The target was subunit IIA of a PTS sugar transporter from an unclassified Paenibacillus, with the sequence: MDSELVFLRQNFTTKEEVISFLGQKIYAEGLIRSTEGFIGLVLEREQAAPTAYGNLVAIPHPIIPQSNQTVWAVCTLQQPIDWGDKPVQFICLLSIERNGKEPPAKMYKHLMELVDNSDIIQQILKCETYEEFSRIIVKYKLY

The starting design was a 64-residue minibinder: QKKSKKIKKLIKTFIKLMKFINKKIEIYKYNNDDDDDDGEAVKFIVFFELFLFYRQIIRVIKKQ

Modelled complex:
Amino acid sequence: MDSELVFLRQNFTTKEEVISFLGQKIYAEGLIRSTEGFIGLVLEREQAAPTAYGNLVAIPHPIIPQSNQTVWAVCTLQQPIDWGDKPVQFICLLSIERNGKEPPAKMYKHLMELVDNSDIIQQILKCETYEEFSRIIVKYKLY
Amino acid sequence: QKKSKKIKKLIKTFIKLMKFINKKIEIYKYNNDDDDDDGEAVKFIVFFELFLFYRQIIRVIKKQ
Repeated sequence: MDSELVFLRQNFTTKEEVISFLGQKIYAEGLIRSTEGFIGLVLEREQAAPTAYGNLVAIPHPIIPQSNQTVWAVCTLQQPIDWGDKPVQFICLLSIERNGKEPPAKMYKHLMELVDNSDIIQQILKCETYEEFSRIIVKYKLY
Repeated sequence: QKKSKKIKKLIKTFIKLMKFINKKIEIYKYNNDDDDDDGEAVKFIVFFELFLFYRQIIRVIKKQ
């Protein structure tokens, strides 16, 4: 997990703010070609069906592989926000590598274990530093 | 039953989503001269969506 892509206890109030923020950070890391193009593809996916999957977790993602490597960008919020049909407070933006030759099966497994475990989510929501967040990820082998 | 209605709605939404994604994949392939190999990565997106859909169904079944 890249510490430059972990943003804890933020104050965003809309889905669009979160997605735009994370897209800009992914661009700043040199991982995508166009911030606007990336954000647009993520928002198009959201319009087809919201990516809130329970336990306050959303997993927004572009509908077409966009990044030069597979990334997991994380944002937690001080307050839950509306994600279409469910509230969310932990946002895991996933972007799959454009030219990837192998499935990110480990990442899929870890995201699903996270979404299914409300106790882990509540611990993550209390984190104020990357070190606290990283310790939880290591403790539960979510890397 | 209410569970059956929720499942039907999830299936309908998933079918619409897959049609939408497939359309975008075709547009993406047409607009790129394939200076990369997107075929495998596209499959990973589709499998991810299928996996999420399956999990949503299981949650409805287990909710009670």

The site on the target ran from a helix bearing Glu44, Arg45 and Ala48, across loops containing Tyr53, Ile59 to Pro65 and Ile96 to Pro104, to a helix bearing Tyr108, Met112 and Asp116. The binder covered it with two helices joined by an acidic loop. Every structure and effect on binding described here was a computed estimate, and none was measured.

In round 1, a variant with phenylalanine 44 to serine was compared with the starting design, and its predicted binding was judged equivalent. The ring, on the binder's second helix, had lain along the target's Lys101 to Pro104. Serine kept only Pro103 from that stretch, but retained a backbone hydrogen bond to the target's Tyr108 and added another hydrogen bond to it, which may have offset the lost packing. The starting sequence remained the working design.

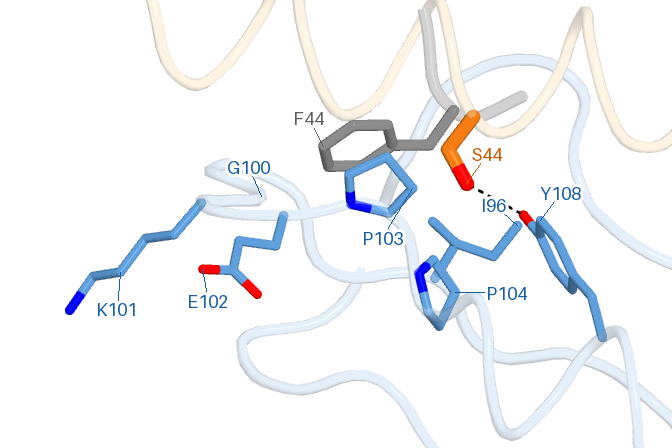
Phenylalanine 44 to serine near the target's Lys101 to Pro104 and Tyr108, with the old side chain gray, the new one orange and target residues blue. Here and below, any dashes link polar atoms that lie close in one sampled model; a bond that most other predictions lack is treated as absent in the text.

Round 2 changed the binder by glutamate 40 to lysine, with no net effect on predicted binding. This second-helix residue only grazed the target, at Gly100 before and also at Lys101 afterward, so its charge probably mattered little. The mutation was not kept.

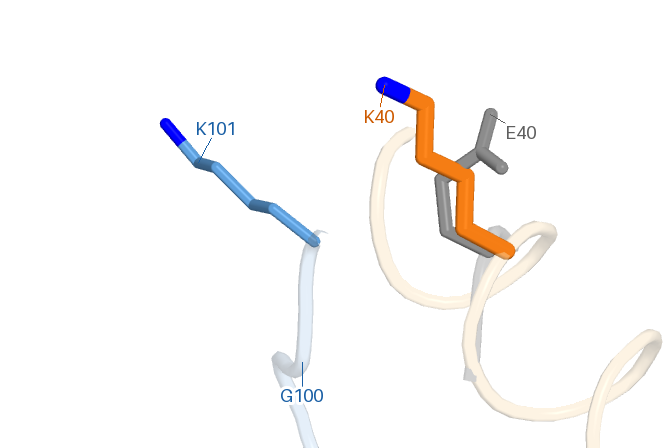
Glutamate 40 to lysine beside the target's Gly100 and Lys101.

Round 3 combined glutamate 49 to methionine with arginine 59 to valine, and the computed effect on binding was unfavorable. Methionine rested against the target's His61 and Ile63, giving up a salt bridge to Arg45 and a hydrogen bond to His61. Valine, farther along the second helix, lost arginine's salt bridge to the target's Asp116 and its hydrogen bonds to the backbone of Tyr53 and Val115. Either loss could have been responsible, and both mutations were dropped.

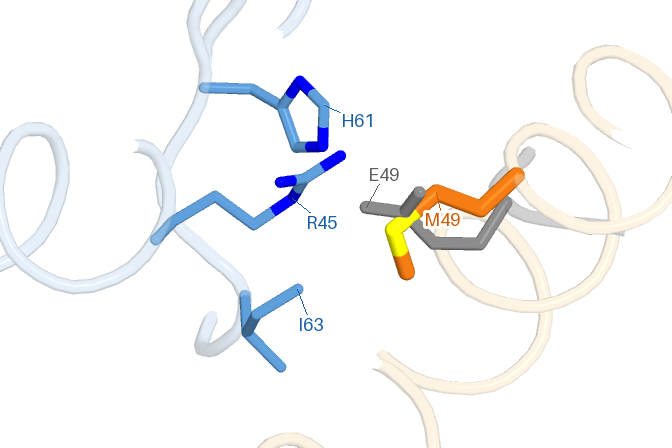
Glutamate 49 to methionine among the target's Arg45, His61 and Ile63.

In round 4, leucine 17 to valine was predicted to be a wash. Both side chains reached from the first helix to the target's Arg45 and Ala48, so the smaller hydrocarbon apparently sufficed. The working design kept leucine.

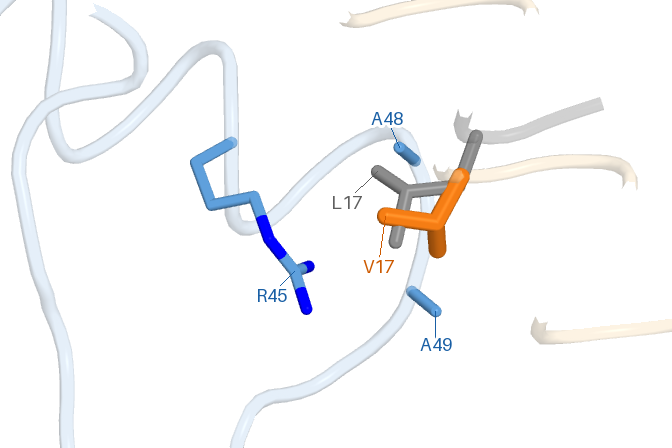
Leucine 17 to valine near the target's Arg45, Ala48 and Ala49.

Round 5 grafted lysine 24 to leucine and tyrosine 28 to phenylalanine onto the working design, greatly loosening its predicted grip. On the first helix, lysine had paired with the target's Glu44 and touched Ile63, while tyrosine had leaned on Ile64. Leucine could not form that salt bridge, a plausible cause, but the variant had no reliable modelled placement to confirm it. It was discarded.

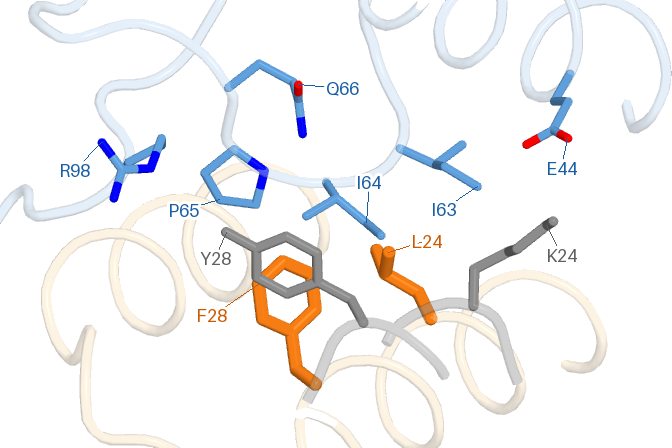
Lysine 24 to leucine and tyrosine 28 to phenylalanine, laid onto the earlier design's pose near the target's Glu44, Ile63 and Ile64.

For predicted binding, arginine 55 to lysine in round 6 was neutral. On the second helix, lysine preserved the salt bridge to the target's Asp116 and the contact with Met112. It gave up packing against Val115 and a hydrogen bond to the backbone of Tyr53, both seemingly dispensable. Arginine stayed.

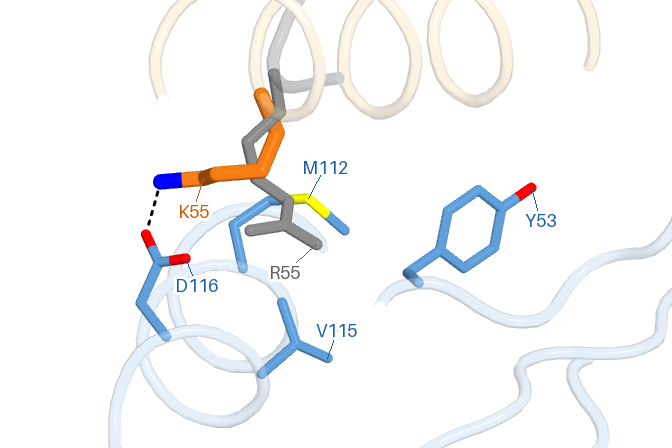
Arginine 55 to lysine near the target's Tyr53, Met112, Val115 and Asp116.

The round 7 variant carried lysine 24 to glutamine, leucine 52 to lysine and arginine 59 to histidine, and its predicted binding was judged worse. It removed the charges that had paired with the target's Glu44 and Asp116, and introduced one where leucine had met the ring of Tyr53. With no dependable model of the complex, these possible costs could not be separated. None of the mutations was kept.

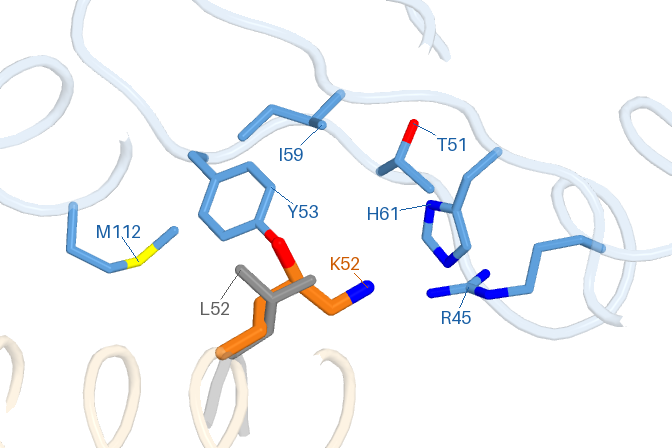
Leucine 52 to lysine near the target's Tyr53, Ile59, His61 and Met112.

Round 8 changed the binder by phenylalanine 20 to tyrosine, phenylalanine 51 to leucine and leucine 52 to methionine, and predicted binding was enhanced. Tyrosine kept the first helix against the target's Glu44, Ala48 and Ile63, while adding contact with Arg45 and a hydrogen bond to Glu44, a natural partner for its hydroxyl. On the second helix, leucine touched the target's Tyr108 as well as Met112, and flexible methionine spanned Tyr53 and Met112. Any of these could have contributed, and all three entered the working design.

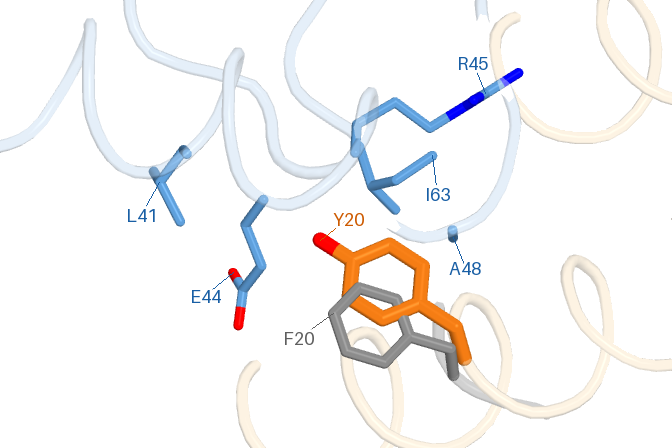
Phenylalanine 20 to tyrosine among the target's Glu44, Arg45, Ala48 and Ile63.

Round 9 brought together leucine 17 to phenylalanine, aspartate 38 to glutamate and phenylalanine 48 to valine, with a strongly unfavorable computed effect. The binder's Phe48 had nestled among the target's Tyr53, Ile59, His61 and Leu111, a space valine would probably underfill. A ring at 17 might also have crowded the target's Arg45, and a longer acid at 38 might have disturbed a hydrogen bond to the backbone of Asn99. No trustworthy pose emerged to distinguish these explanations, and the variant was dropped.

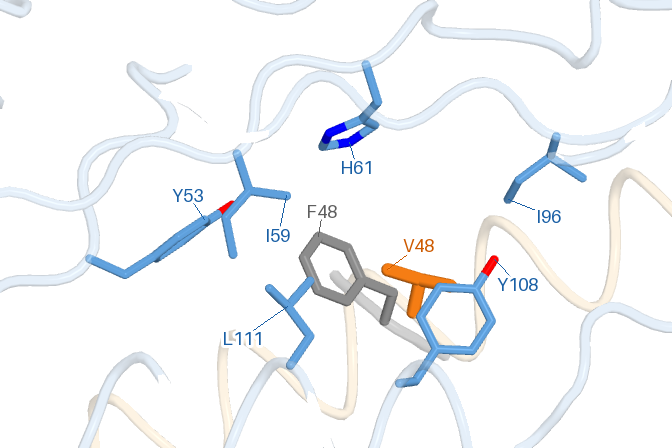
Phenylalanine 48 to valine among the target's Tyr53, Ile59, His61 and Leu111.

In round 10, the set of isoleucine 25 to leucine, phenylalanine 48 to histidine and glutamate 49 to glycine was a predicted setback. Position 25, on the first helix, remained marginal to the interface. The more polar histidine left phenylalanine's partners for the target's Tyr108 and Met112. Glycine, which also tends to destabilize helices, lost the bonds to the target's Arg45 and His61. The two second-helix mutations were the likelier causes, and the set was not kept.

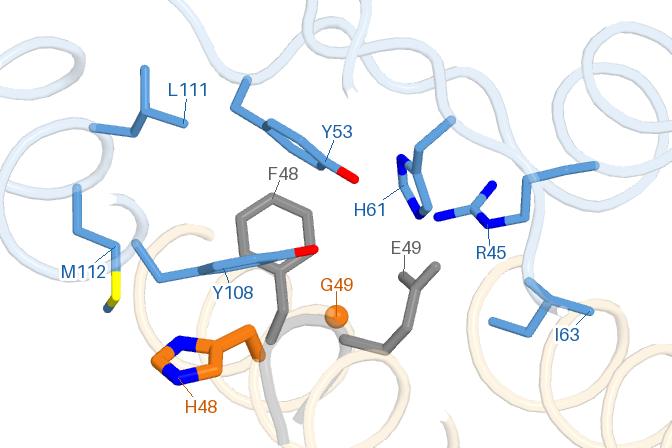
Phenylalanine 48 to histidine and glutamate 49 to glycine near the target's Arg45, His61, Tyr108 and Met112.

Adding aspartate 36 to histidine and leucine 51 to tyrosine in round 11 left the modelled grip essentially unchanged. Neither residue at loop position 36 made a lasting contact. Tyrosine at 51 still met the target's Met112, though not Tyr108, suggesting room for either an aromatic or an aliphatic group. The working design stood.

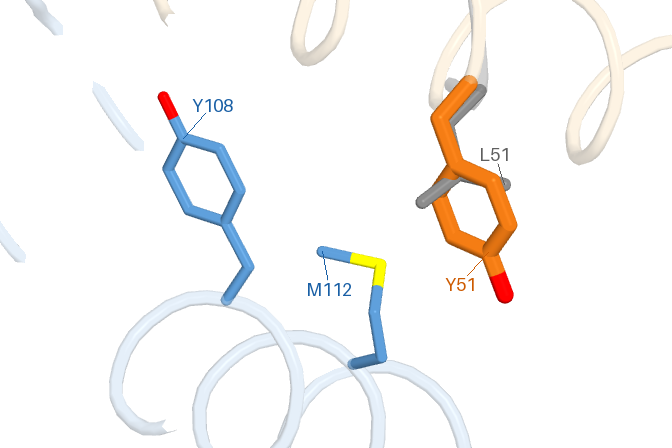
Leucine 51 to tyrosine beside the target's Tyr108 and Met112.

For predicted binding, valine 42 to isoleucine in round 12 was beneficial. Both residues sat early in the second helix against the target's Pro65. The extra carbon may have covered the proline ring more closely, but no new contact accounted for the gain. Isoleucine was carried forward.

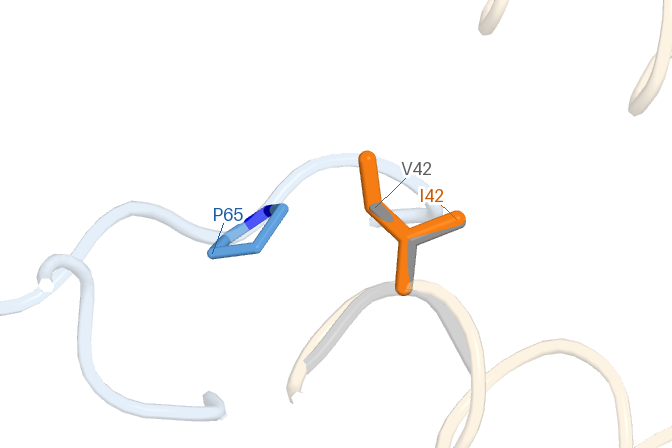
Valine 42 to isoleucine against the target's Pro65.

In round 13, a variant with alanine 41 to proline and arginine 55 to glutamine was judged equivalent in predicted binding. Proline lay near the start of the second helix, where it is more easily accommodated, and kept the target's Pro65 while exchanging Ile96 for Arg98 and Asn99. Glutamine still touched the target's Met112 and Val115 and replaced the salt bridge to Asp116 with a hydrogen bond, suggesting that charge was optional at 55. Neither was adopted.

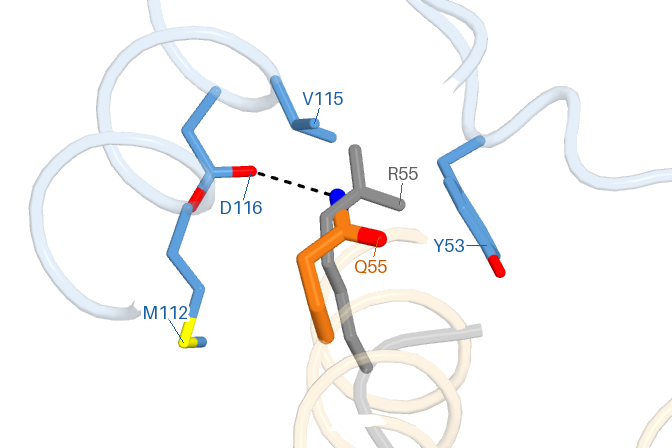
Arginine 55 to glutamine near the target's Met112, Val115 and Asp116.

Round 14 changed the binder by leucine 17 to aspartate and tyrosine 28 to methionine, and predicted binding was severely impaired. Aspartate formed a salt bridge with the target's Arg45, and methionine still touched Ile64, so the contacts alone did not explain the loss. Stripping water from a carboxylate may have cost more than the bridge returned, or the ring at 28 may have mattered. The pair was discarded.

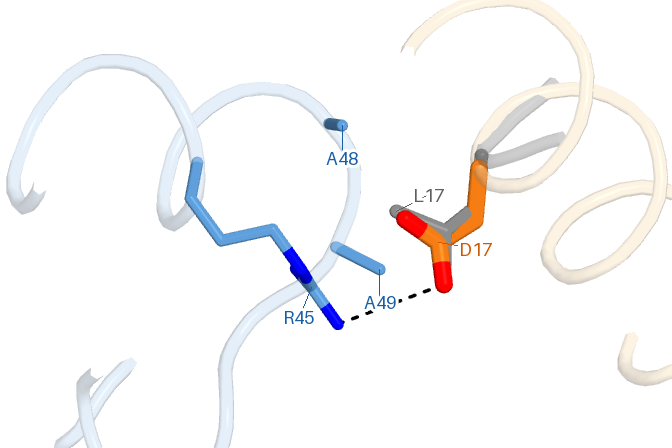
Leucine 17 to aspartate near the target's Arg45, Ala48 and Ala49.

Round 15 combined lysine 16 to glutamine, aspartate 37 to glutamine and phenylalanine 44 to tyrosine, with no appreciable computed effect. First-helix position 16 lost its contact with the target's Ala48, and loop position 37 traded a backbone hydrogen bond with Gly100 for contact with Asn99. Tyrosine preserved the packing against the target's Ile96 and Pro103 and the backbone hydrogen bond to Tyr108. These positions seemed tolerant, and the working design was unchanged.

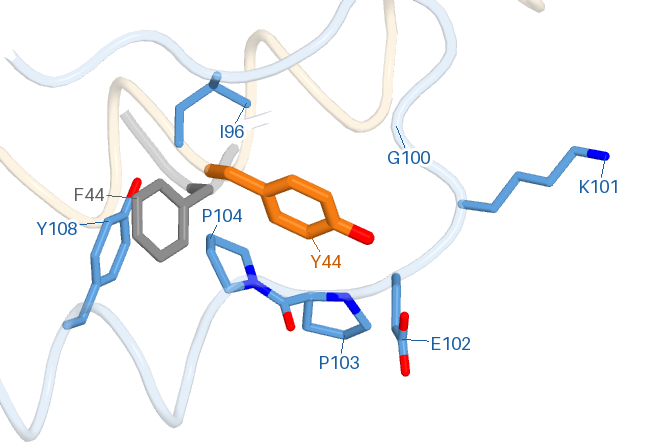
Phenylalanine 44 to tyrosine near the target's Ile96, Glu102 to Pro104 and Tyr108.

In round 16, phenylalanine 44 to isoleucine with arginine 55 to tyrosine was expected to make little difference to binding. Isoleucine still met the target's Ile96, Pro103 and Tyr108, so a ring appeared unnecessary. Tyrosine lay against the target's Met112 and Val115 and hydrogen-bonded to Asp116, much as glutamine had. Neither was retained.

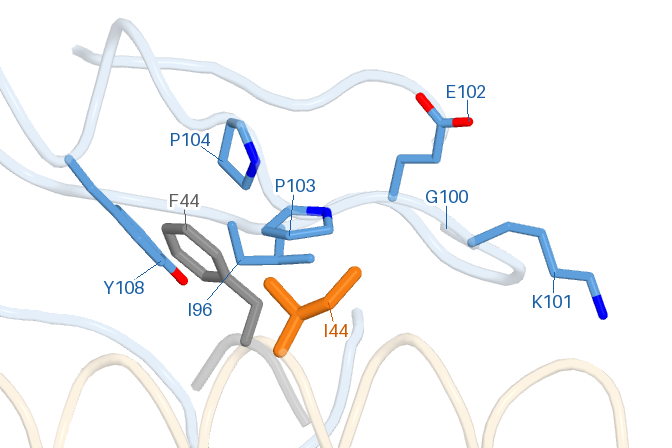
Phenylalanine 44 to isoleucine near the target's Ile96, Lys101 to Pro103 and Tyr108.

Grafting on leucine 17 to valine and glutamate 49 to aspartate in round 17 improved the predicted grip. Valine touched the target's Ala48 and Ala49 in addition to Arg45. The shorter acid kept the salt bridge to the target's Arg45 and the hydrogen bond to His61, and now also packed against that histidine. Valine alone had been neutral in round 4, hinting at a role for aspartate, but the binder had since changed and the credit remained uncertain. Both joined the working design.

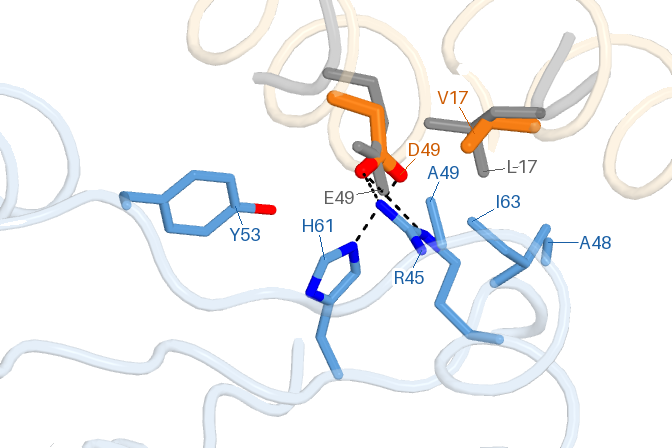
Glutamate 49 to aspartate and leucine 17 to valine near the target's Arg45, Ala48, Ala49 and His61.

For predicted binding, phenylalanine 44 to serine in round 18 was detrimental. As in round 1, contact with the target's Lys101 to Pro104 shrank to Pro103 alone. This time no hydrogen bond to Tyr108 remained, and the binder's Phe47 and Phe48 lost contact with the target's Tyr108 and His61, respectively. The cost of a small side chain here apparently depended on its surroundings. Phenylalanine stayed.

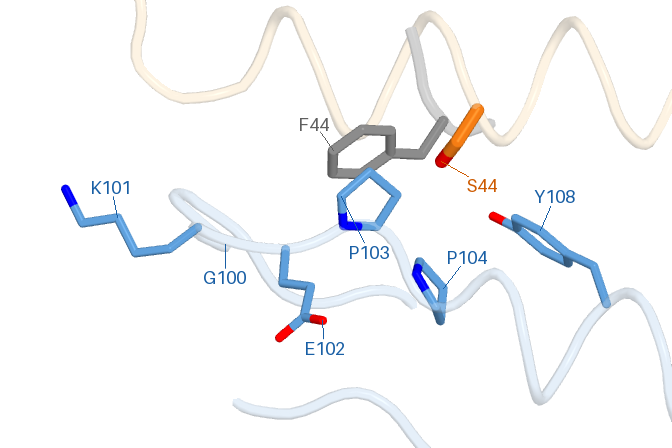
Phenylalanine 44 to serine near the target's Lys101 to Pro104 and Tyr108.

The round 19 variant, with alanine 41 to proline and lysine 63 to serine, was judged about equal in predicted binding. Proline again added the target's Arg98 and Asn99 to its contact with Pro65, without evident benefit, and position 63 in the binder's tail stayed clear of the target. Neither mutation was kept.

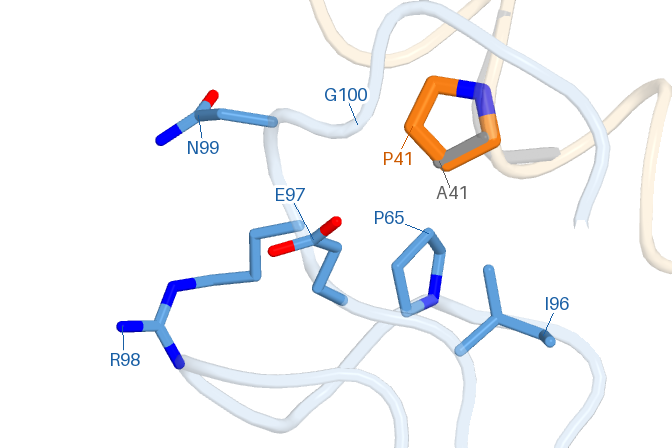
Alanine 41 to proline near the target's Pro65, Arg98 and Asn99.

The best design was thus that of round 17, carrying Val17, Tyr20, Ile42, Asp49, Leu51 and Met52. It had a confidently modelled interface and was predicted to bind far better than the start. Its sequence was: QKKSKKIKKLIKTFIKVMKYINKKIEIYKYNNDDDDDDGEAIKFIVFFDLLMFYRQIIRVIKKQ

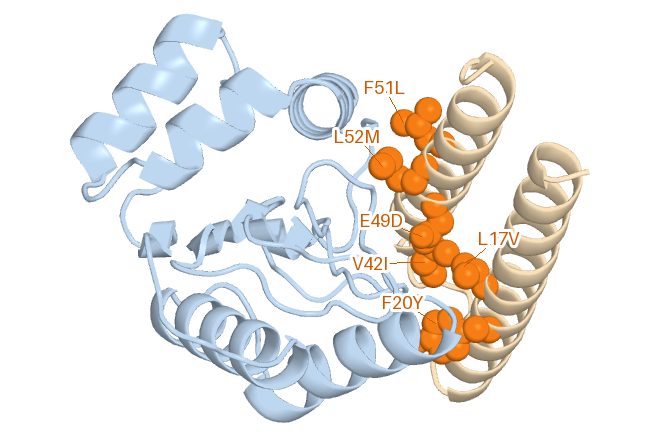
The final complex, with the target pale blue, the binder pale orange and the side chains that differ from the start as orange spheres.

The predictions favored a hydrophobic center flanked by matched polar groups, though many preferences rested on combined mutations. On the binder's second helix, they favored phenylalanine at 48 against the target's Ile59, His61 and Leu111, a short acid at 49 for Arg45 and His61, and isoleucine at 42 over Pro65. Leucine at 51 and methionine at 52 suited the target's Met112 and Tyr53, and arginine at 59 supplied a partner for Asp116. On the first helix, they favored a modest hydrocarbon at 17, tyrosine at 20 and lysine at 24 facing the target's Glu44, and tyrosine at 28 on Ile64.

Binder position 44 accepted several bulky hydrophobic side chains, and 55 accepted charged or neutral residues able to bond with the target's Asp116. The predictions weighed against variants that removed the charge at 24, 49 or 59, put a small or polar residue at 48, placed an acid or a ring at 17, or introduced a charge at 52. Serine at 44, tolerated at the start, was disfavored in the final design.